Engineer: A phenylalanine lies on one of the strands of our target, a Clp ATPase C-terminal domain-containing protein from Ignavibacteriota, with a 94-residue minibinder modelled against it.

The target sequence is: MFSGAISVKINSEVQILAVRFKARWLAEKVGLDKGPAGVLSAIISEIARLIVTQTSSGRIDIFSIRDKSRVGITVLAFLENCIKKEIEEKTFEKQKILKRMDLRTLAAKHIIDEFKVYPGNDKELMMQITKWV

The starting binder is: WYRAILPLDRSSDTVTARLPDPADPDRAIDVTVRRDPVPGDPDRVTVTVDGRTYEVRRDFASRSGKRRVRLTDDGVHLVLGPASPDAPVPVEID

Predicted complex (target, then binder):
């Protein structure tokens, strides 16, 4: 059967649709209701679009997680090849990227359980989103 | 190398994730991180990767500056390498 893990390299518009579809499928497979699964897949689609339009290259990993009492889904987005000027101002870059997603991210805070942004290696930014069933 | 951040809130002892295998798209890597405190090392964690368990002590730092597992207030920062899965890494708990 499916591994329950997804990794999609994002460098063109074709992968935006693919990752949205796969994200919804896995979210529902893990047990999210259709509403929350749809919103999560929309957030993932917007992150993928950010990758295509702003960084040109990245990756989105989607996988199941569980702890003692819960099962859920985690999304890791790796935004590569950030603009050099924005990299030198790492705090500003995080705010700039969050502003471009700000309205959608604010609306989604009620339906996701974790949203965090981390610096990655060199020119990389990493986003983590978690939703528990 | 595979890098991940897994959620592990302070009320939970473990988290398990089915991570994508970068070498095989039809395969997942099962990773479990467990809080495993002992006398003298209250921040100890253990990591199981596909059934093999690695002890991670917080008082080690990688000589090359690379980290394998780090426990932080934001979750578990995890790096899985193809060559050195058993190297100890520092663990920080806020």
């Amino acid at each position: 059967m499916f591994s329950g893990a997804i990794s999609v390299k994002i460098n063109s518009e074709v992968q935006i649709l693919a990752v949205r579809f796969k994200a919804r499928w896995l979210a529902e497979k893990v047990g999210l209701d259709k509403g929350p699964a749809g919103v999560l897949s929309a957030i993932i689609s917007e992150i993928a679009r950010l990758i295509v339009t702003q960084t040109s290259s990245g990756r989105i990993d989607i996988f199941s997680i569980r702890d003692k009492s819960r099962v859920g889904i985690t999304v890791l987005a790796f935004l590569e090849n950030c603009i050099k000027k924005e990299i030198e101002e790492k705090t500003f870059e995080k705010q700039k990227i969050l502003k471009r997603m700000d309205l959608r991210t604010l609306a989604a805070k009620h339906i996701i359980d974790e949203f965090k942004v981390y610096p990655g290696n060199d020119k990389e930014l990493m986003m983590q989103i978690t939703k528990w069933v | 190398w595979y890098r991940a951040i897994l959620p592990l809130d302070r009320s939970s002892d473990t988290v398990t994730a089915r991570l994508p295998d970068p070498a095989d798209p039809d395969r997942a890597i099962d990773v479990t991180v467990r809080r495993d405190p002992v006398p003298g090392d209250p921040d100890r964690v253990t990591v199981t990767v596909d059934g093999r368990t690695y002890e991670v002590r917080r008082d080690f730092a990688s000589r090359s500056g690379k980290r394998r597992v780090r426990l932080t207030d934001d979750g578990v920062h995890l790096v899985l390498g193809p060559a050195s899965p058993d190297a100890p890494v520092p663990v920080e708990i806020d």

How do they meet?

Analyst: That residue is the target's Phe63, touched by binder Leu6, Ala17, Leu19 and Pro20. The binder's second strand pairs with the backbone of target Ser64 and Arg66, while its first strand lies over target Tyr118 and Met126. All structures here are computed, and every verdict on binding comes from a prediction, not a measurement.

Engineer: Each round is compared with the parent, the best binder so far. What happens with p.Ile5Phe in the first strand, p.Ser11Asp in a loop and p.Arg18Glu in the second strand?

Analyst: Predicted affinity rises, and this becomes the parent. Binder Phe5 keeps isoleucine's contacts with target Tyr118 and Met126 and adds Leu76, plausibly covering more nonpolar surface. Binder Glu18 retains the backbone bond to target Ser64 but loses arginine's bond to Ser3. Position 11 has no steady partner either way. No single swap can take the credit.

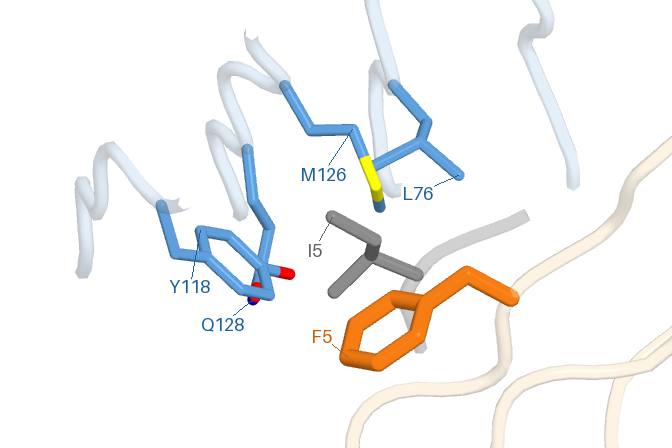
The p.Ile5Phe swap beside target Leu76, Tyr118, Met126 and Gln128, with the old side chain gray, the new one orange and target residues blue. Only one of the repeated predictions is pictured each time, with dashes for its possible hydrogen bonds; the discussion ignores those that don't recur across predictions.

Engineer: What about p.Val15Glu, p.Glu18Asp and p.Leu19Lys, all in the second strand?

Analyst: The variant ranks far lower, with no reliable placement on the target. In the parent, binder Val15 rests on target Ile65 and binder Leu19 on Phe63. Charges probably suit those greasy partners poorly, though the shortening at position 18 may contribute.

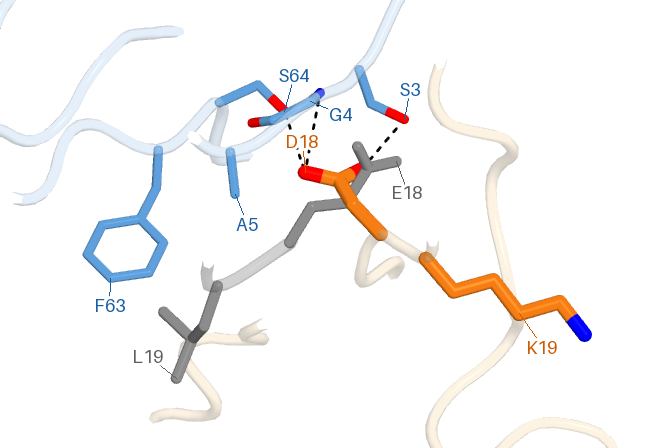
Binder p.Glu18Asp and p.Leu19Lys near target Ala5, Phe63 and Ser64.

Engineer: And p.Asp9Arg in a loop, with p.Glu18Ile and p.Pro20Val in the second strand?

Analyst: A much weaker binder is expected. Binder Arg9 forms a salt bridge with target Glu114 but approaches the like charge of Arg70. Binder Ile18 loses the backbone bond to target Ser64. Binder Val20 keeps target Ala5 and Ile6 but gives up proline's contacts with Ser7, Asp61 and Phe63.

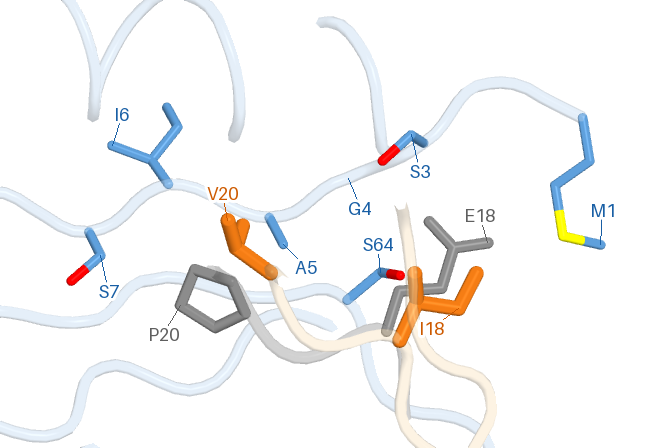
Binder p.Pro20Val and p.Glu18Ile with target Ala5, Ile6, Ser7 and Ser64.

Engineer: How do the strand swaps p.Arg3Ile, p.Pro20Leu and p.Arg70Val fare?

Analyst: They are computed to be very unfavorable, and the docking becomes uncertain. Isoleucine cannot reproduce binder Arg3's salt bridge with target Glu124, and leucine may fit badly where the compact proline ring sits. The binder's own Arg70 has no regular target contact to lose.

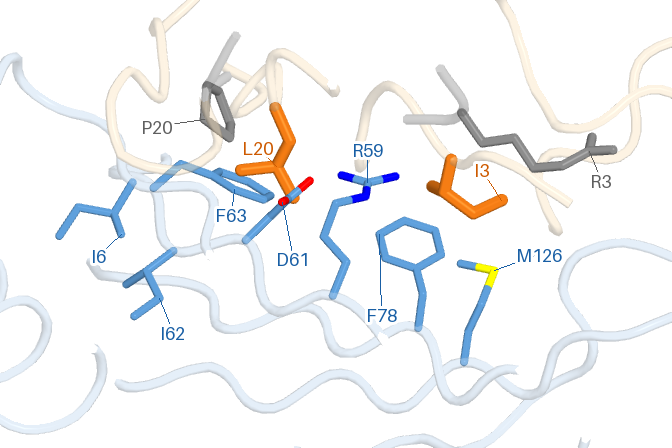
Binder p.Pro20Leu and p.Arg3Ile, laid onto the parent's pose near target Arg59, Asp61, Phe63 and Met126.

Engineer: Take p.Thr14Ser and p.Val15Asp in the second strand, plus p.Asp26Glu in a loop.

Analyst: Predicted affinity falls sharply, and no dependable complex emerges. Binder Thr14 and Asp26 only skim the target in the parent. That casts suspicion on position 15, where an acid again replaces the valine against target Ile65.

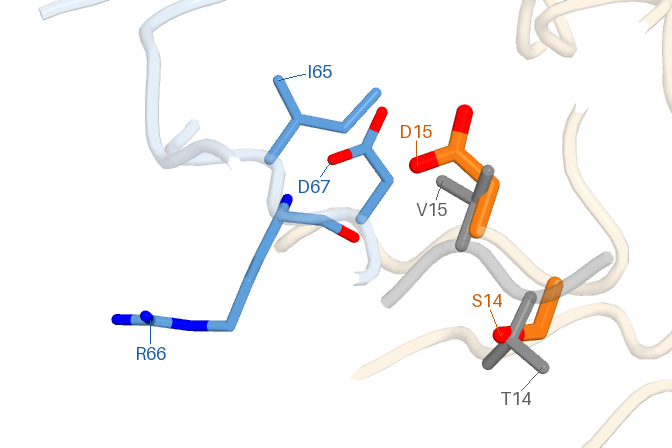
Binder p.Val15Asp and p.Thr14Ser, laid onto the parent's pose by target Ile65, Arg66 and Asp67.

Engineer: What does p.Phe5Tyr do, alongside the loop swap p.Arg27Val?

Analyst: The pair is predicted to be very harmful. The binder shifts, and its Tyr5 touches target Lys116 and Tyr118, leaving Leu76 and Met126. Binder Arg3 loses its links to target Arg59 and Glu124 and bonds to Asn121 instead. Position 27 gives up only a faint touch on target Ser3, so I suspect the added hydroxyl is unwelcome on the nonpolar patch.

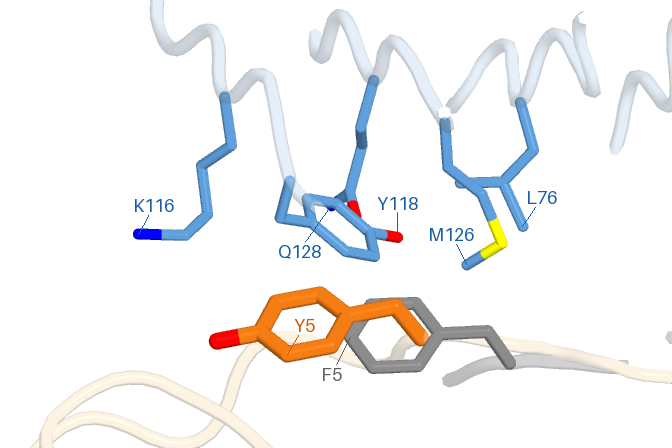
Binder p.Phe5Tyr among target Leu76, Lys116, Tyr118 and Met126.

Engineer: And p.Ala4Thr in the first strand with p.Thr16Glu in the second?

Analyst: This ranks higher and becomes the parent. Binder Glu16 keeps the backbone bond to target Arg66. Its negative charge may suit that arginine, although no salt bridge appears. Binder Thr4 brushes target Leu76 as well as Phe78. Elsewhere, binder Phe5 reaches target Gln128 as Pro7 leaves it, and binder His77 meets target Tyr118. Either swap could be responsible.

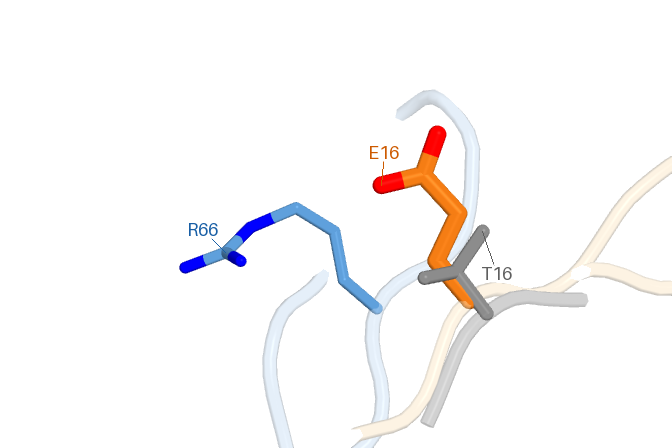
Binder p.Thr16Glu beside target Arg66.

Engineer: How about the strand swaps p.Tyr2His, p.Thr14Glu and p.Leu78Ile?

Analyst: They rank far below the parent. Binder His2 keeps tyrosine's contact with target Arg59 and adds hydrogen bonds to it and Asp61, while binder Pro22 loses Arg59. Binder Glu14 grazes target Asp67, possibly an awkward meeting of acids, and position 78 stays uninvolved. The contacts do not clearly explain such a drop.

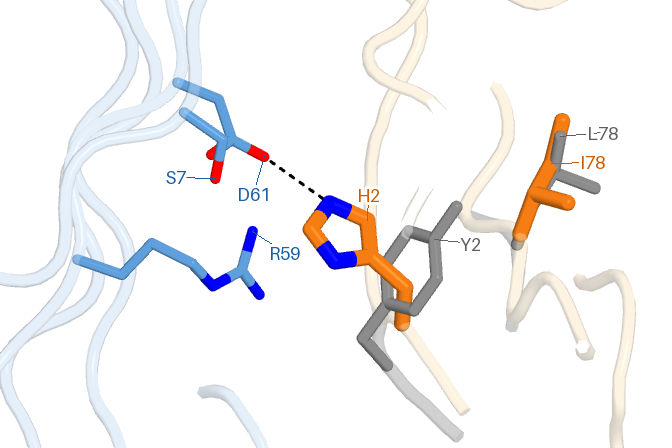
Binder p.Tyr2His and p.Leu78Ile, with target Ser7, Arg59 and Asp61.

Engineer: What of p.Arg3Met and p.Thr4Tyr in the first strand, with p.Asp74Gln in a loop?

Analyst: Predicted affinity falls steeply. In this parent, binder Arg3 lies against target Phe78 and Met126 and bonds through its backbone to Arg59, whereas methionine only brushes them. Neutral binder Gln74 loses the salt bridge to target Lys116 and the contact with Tyr118. Binder Tyr4 offers little in return.

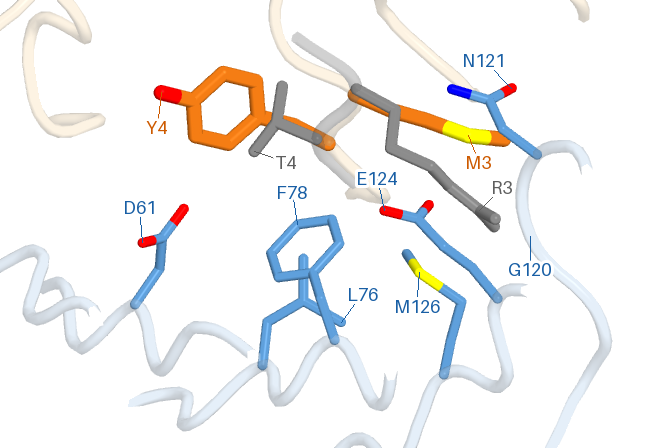
Binder p.Arg3Met and p.Thr4Tyr near target Leu76, Phe78 and Met126.

Engineer: Consider p.Tyr2Arg, p.Glu16Gln and p.Pro20Gly.

Analyst: The combination is computed to be strongly unfavorable. Binder Gly20 merely grazes target Ala5, vacating proline's seat, and probably makes the strand more flexible. Binder Arg2 bonds to target Ser7 but puts positive charge beside Arg59. Binder Gln16 keeps the backbone pairing with target Arg66, minus the complementary charge.

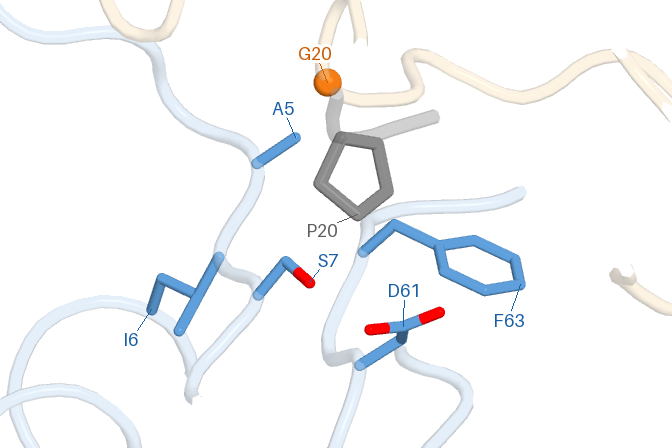
Binder p.Pro20Gly against target Ala5, Ile6, Ser7, Asp61 and Phe63.

Engineer: And p.Phe5Ile with the loop swap p.Asp13Glu and p.Glu18Lys?

Analyst: Expect a far weaker binder. Its Ile5 holds target Tyr118 and Met126 but no longer reaches Leu76 or Gln128. Binder Glu13 gains a salt bridge to target Lys68, apparently not enough to compensate. Position 18 makes only light contact before and after.

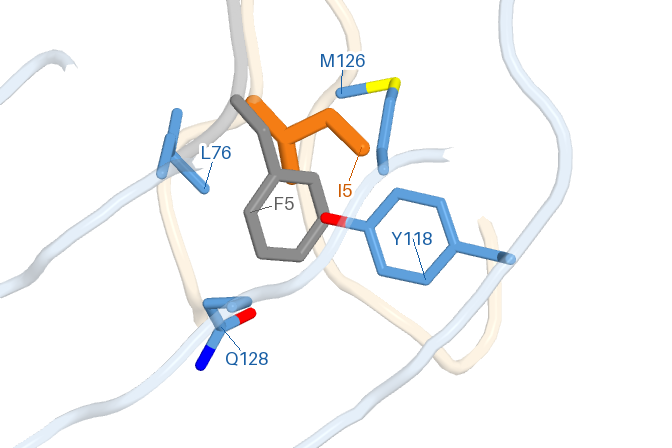
Binder p.Phe5Ile beside target Leu76, Tyr118, Met126 and Gln128.

Engineer: What about p.Phe5Ala, with p.Asp21Leu in a loop and p.Ala28Met in the third strand?

Analyst: That ranks much lower. Binder Ala5 scarcely reaches the patch phenylalanine covers, likely leaving a gap. Binder Leu21 drops a faint contact with target Ser7. Binder Met28 settles against target Ser3, Gly4 and Ala5 without rescuing the design.

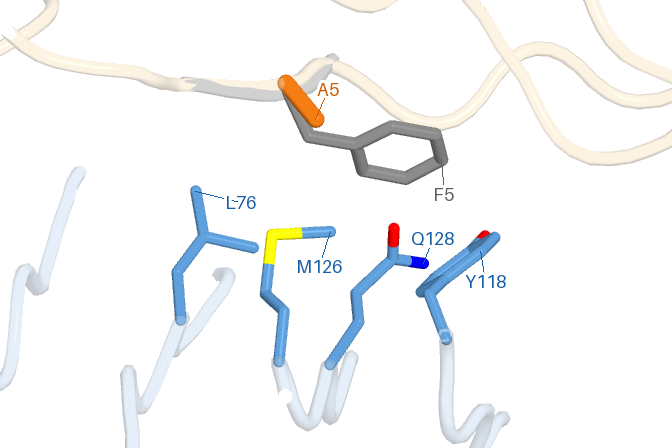
Binder p.Phe5Ala facing target Leu76, Tyr118, Met126 and Gln128.

Engineer: How do p.Asp13Asn, p.Glu16Ile and p.Glu18Asp compare?

Analyst: Predicted affinity falls, though not drastically. Binder Ile16 keeps the backbone bond and leans on target Arg66, but lacks the negative charge. Binder Asn13 has no steady partner, and Asp18 makes the same light contacts as glutamate. Binder Tyr2 also loses target Arg59, so the cause is unsettled.

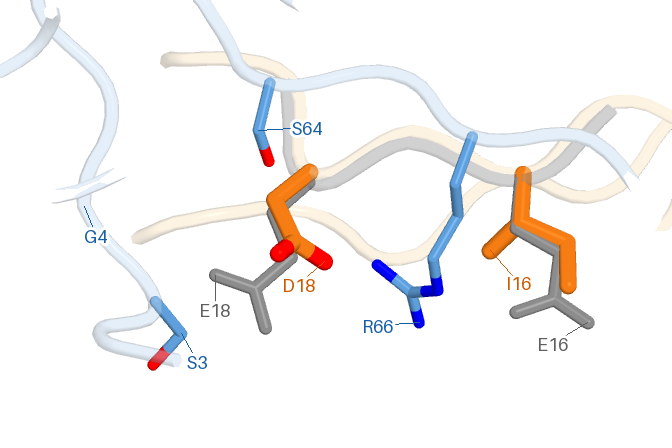
Binder p.Glu16Ile and p.Glu18Asp near target Ser64 and Arg66.

Engineer: And p.Tyr2His with p.Leu19Ile?

Analyst: They are predicted to be harmless, with no clear gain, so the parent stays. Binder Ile19 meets target Phe63 as leucine does, offering similar size and greasiness. Binder His2 touches target Arg59 more lightly than tyrosine, at no evident cost.

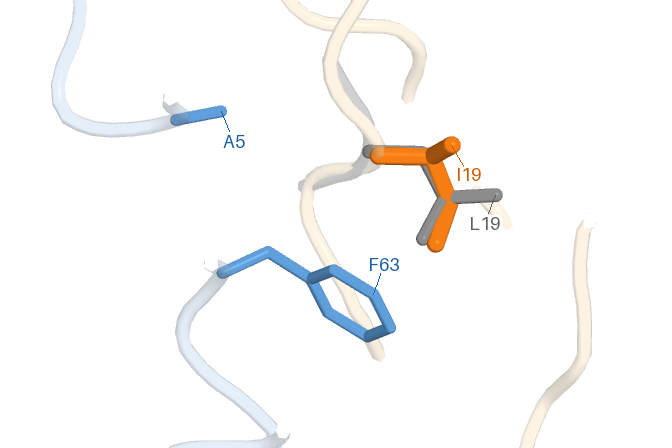
Binder p.Leu19Ile beside target Ala5 and Phe63.

Engineer: What happens with p.Val15Trp and p.Leu19Trp?

Analyst: They are computed to be highly unfavorable, leaving no trustworthy binding arrangement. In the parent, binder Val15 lightly touches target Ile65 and Arg66, and binder Leu19 sits on Phe63. Tryptophan is hydrophobic too, but its bulk at either position may keep the strands from pairing.

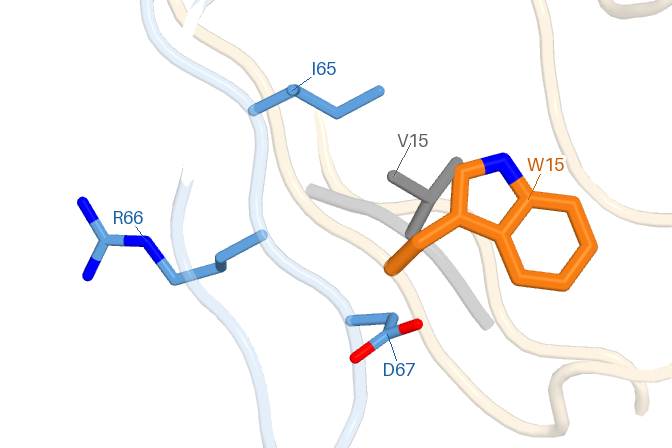
Binder p.Val15Trp by target Ile65, Arg66 and Asp67.

Engineer: Take p.Asp13Val, p.Glu16Lys and p.Glu18Ala.

Analyst: The variant ranks far lower. Binder Val13 gains contact with target Asp67, and binder Ala18 nestles against Ser3 and Gly4 with a backbone bond to Ser64. Binder Lys16 stays paired with target Arg66 but brings a like charge beside it. That repulsion may outweigh the additions.

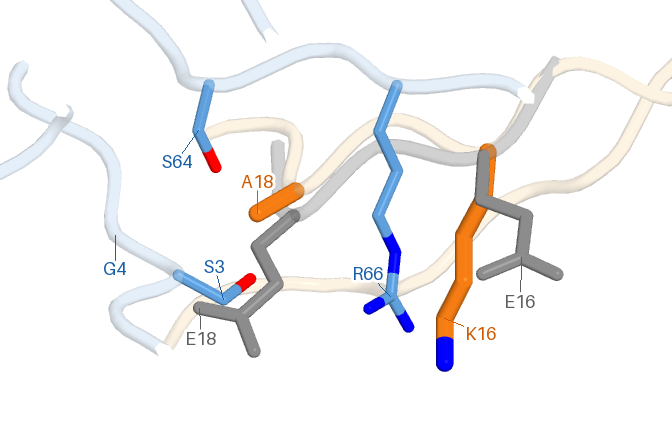
Binder p.Glu18Ala and p.Glu16Lys with target Ser3, Gly4, Ser64 and Arg66.

Engineer: And p.Pro20Ala with p.Ala28Trp?

Analyst: Predicted affinity drops a long way. Binder Ala20 keeps target Ala5, Ile6 and Ser7 but misses Asp61 and Phe63, which the proline ring reaches. Binder Trp28 firms up a light touch on target Ala5, while binder Ala17 loses target Ile65. The missing ring is a plausible cause, though not isolated.

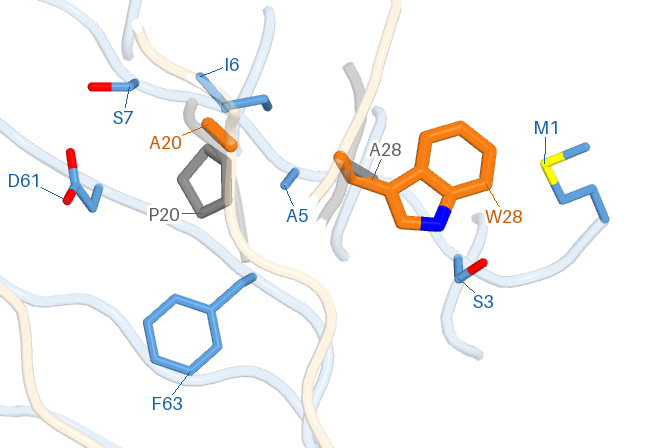
Binder p.Pro20Ala and p.Ala28Trp near target Ala5, Ile6, Ser7, Asp61 and Phe63.

Engineer: What about p.Tyr2His with the loop swap p.Arg10Pro?

Analyst: The ranking is about level, and the parent stays. Binder His2 lies against target Arg59 as tyrosine does, and position 10 has no lasting contact in either form. With histidine tolerated twice, the earlier drop involving it more likely stems from p.Thr14Glu or p.Leu78Ile.

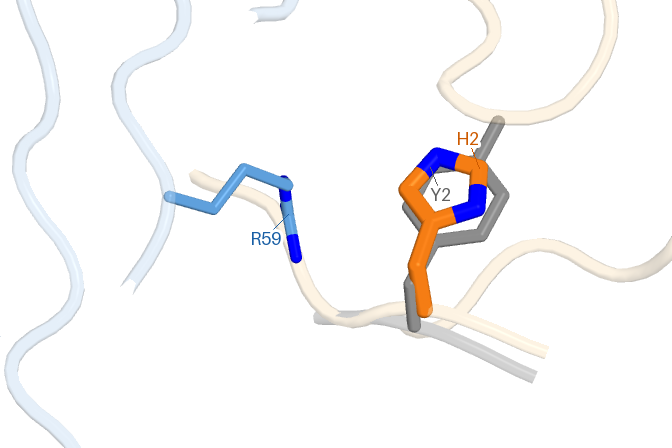
Binder p.Tyr2His beside target Arg59.

Engineer: And p.Phe5Ile with p.Glu18Arg?

Analyst: Restoring these starting residues is predicted to be very harmful. Binder Ile5 makes a backbone bond to target Gln128 but again loses Leu76. Binder Arg18 gains contacts with target Met1, Phe2 and Ser3 and a backbone bond to Ser64, yet binder Pro20 slips off target Phe63. This suggests that Phe5, Glu18 or both matter to the parent.

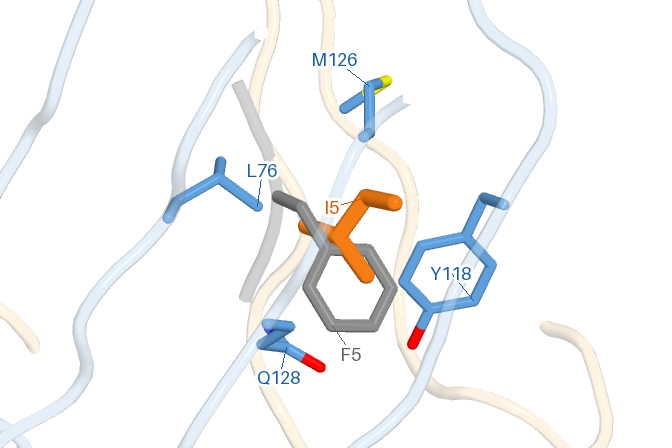
Binder p.Phe5Ile with target Leu76, Tyr118, Met126 and Gln128.

Engineer: Which design comes out best?

Analyst: The one carrying p.Ile5Phe, p.Ser11Asp, p.Arg18Glu, p.Ala4Thr and p.Thr16Glu. It ranks far above the start, with a confidently predicted interface.

Its sequence is: WYRTFLPLDRDSDTVEAELPDPADPDRAIDVTVRRDPVPGDPDRVTVTVDGRTYEVRRDFASRSGKRRVRLTDDGVHLVLGPASPDAPVPVEID

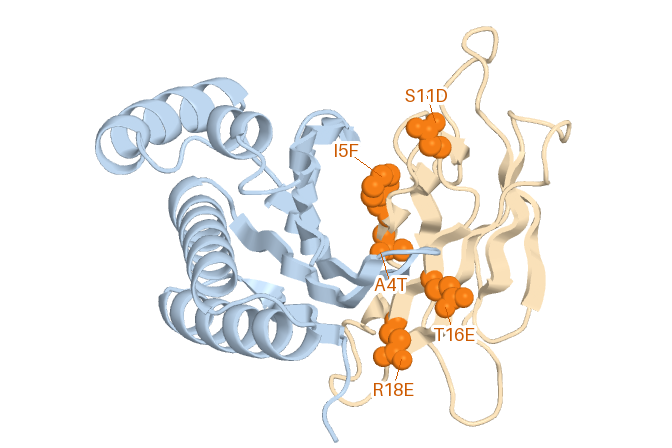
The final complex, with the target pale blue, the binder pale orange and side chains that differ from the start as orange spheres.

Engineer: So what does this target want?

Analyst: Swaps come in groups, so each preference is an inference. The predictions favor phenylalanine at binder position 5, over target Leu76, Tyr118, Met126 and Gln128, and proline at 20, against target Ala5, Ile6, Ser7, Asp61 and Phe63. They favor modest nonpolar side chains along the pairing strand: Val15, Ala17 and leucine or isoleucine at 19, facing target Ile65 and Phe63.

Around these, they favor binder Arg3 over target Phe78 and Met126, Glu16 by target Arg66, Asp74 by target Lys116 and Asp9 by target Arg70. Glutamate at 18 accompanies the best designs without a clear contact to explain it, and position 2 accepts tyrosine or histidine. They disfavor smaller or hydroxyl-bearing residues at 5, replacing Pro20, charge or great bulk at 15 and 19, and positive charge beside the target's arginines.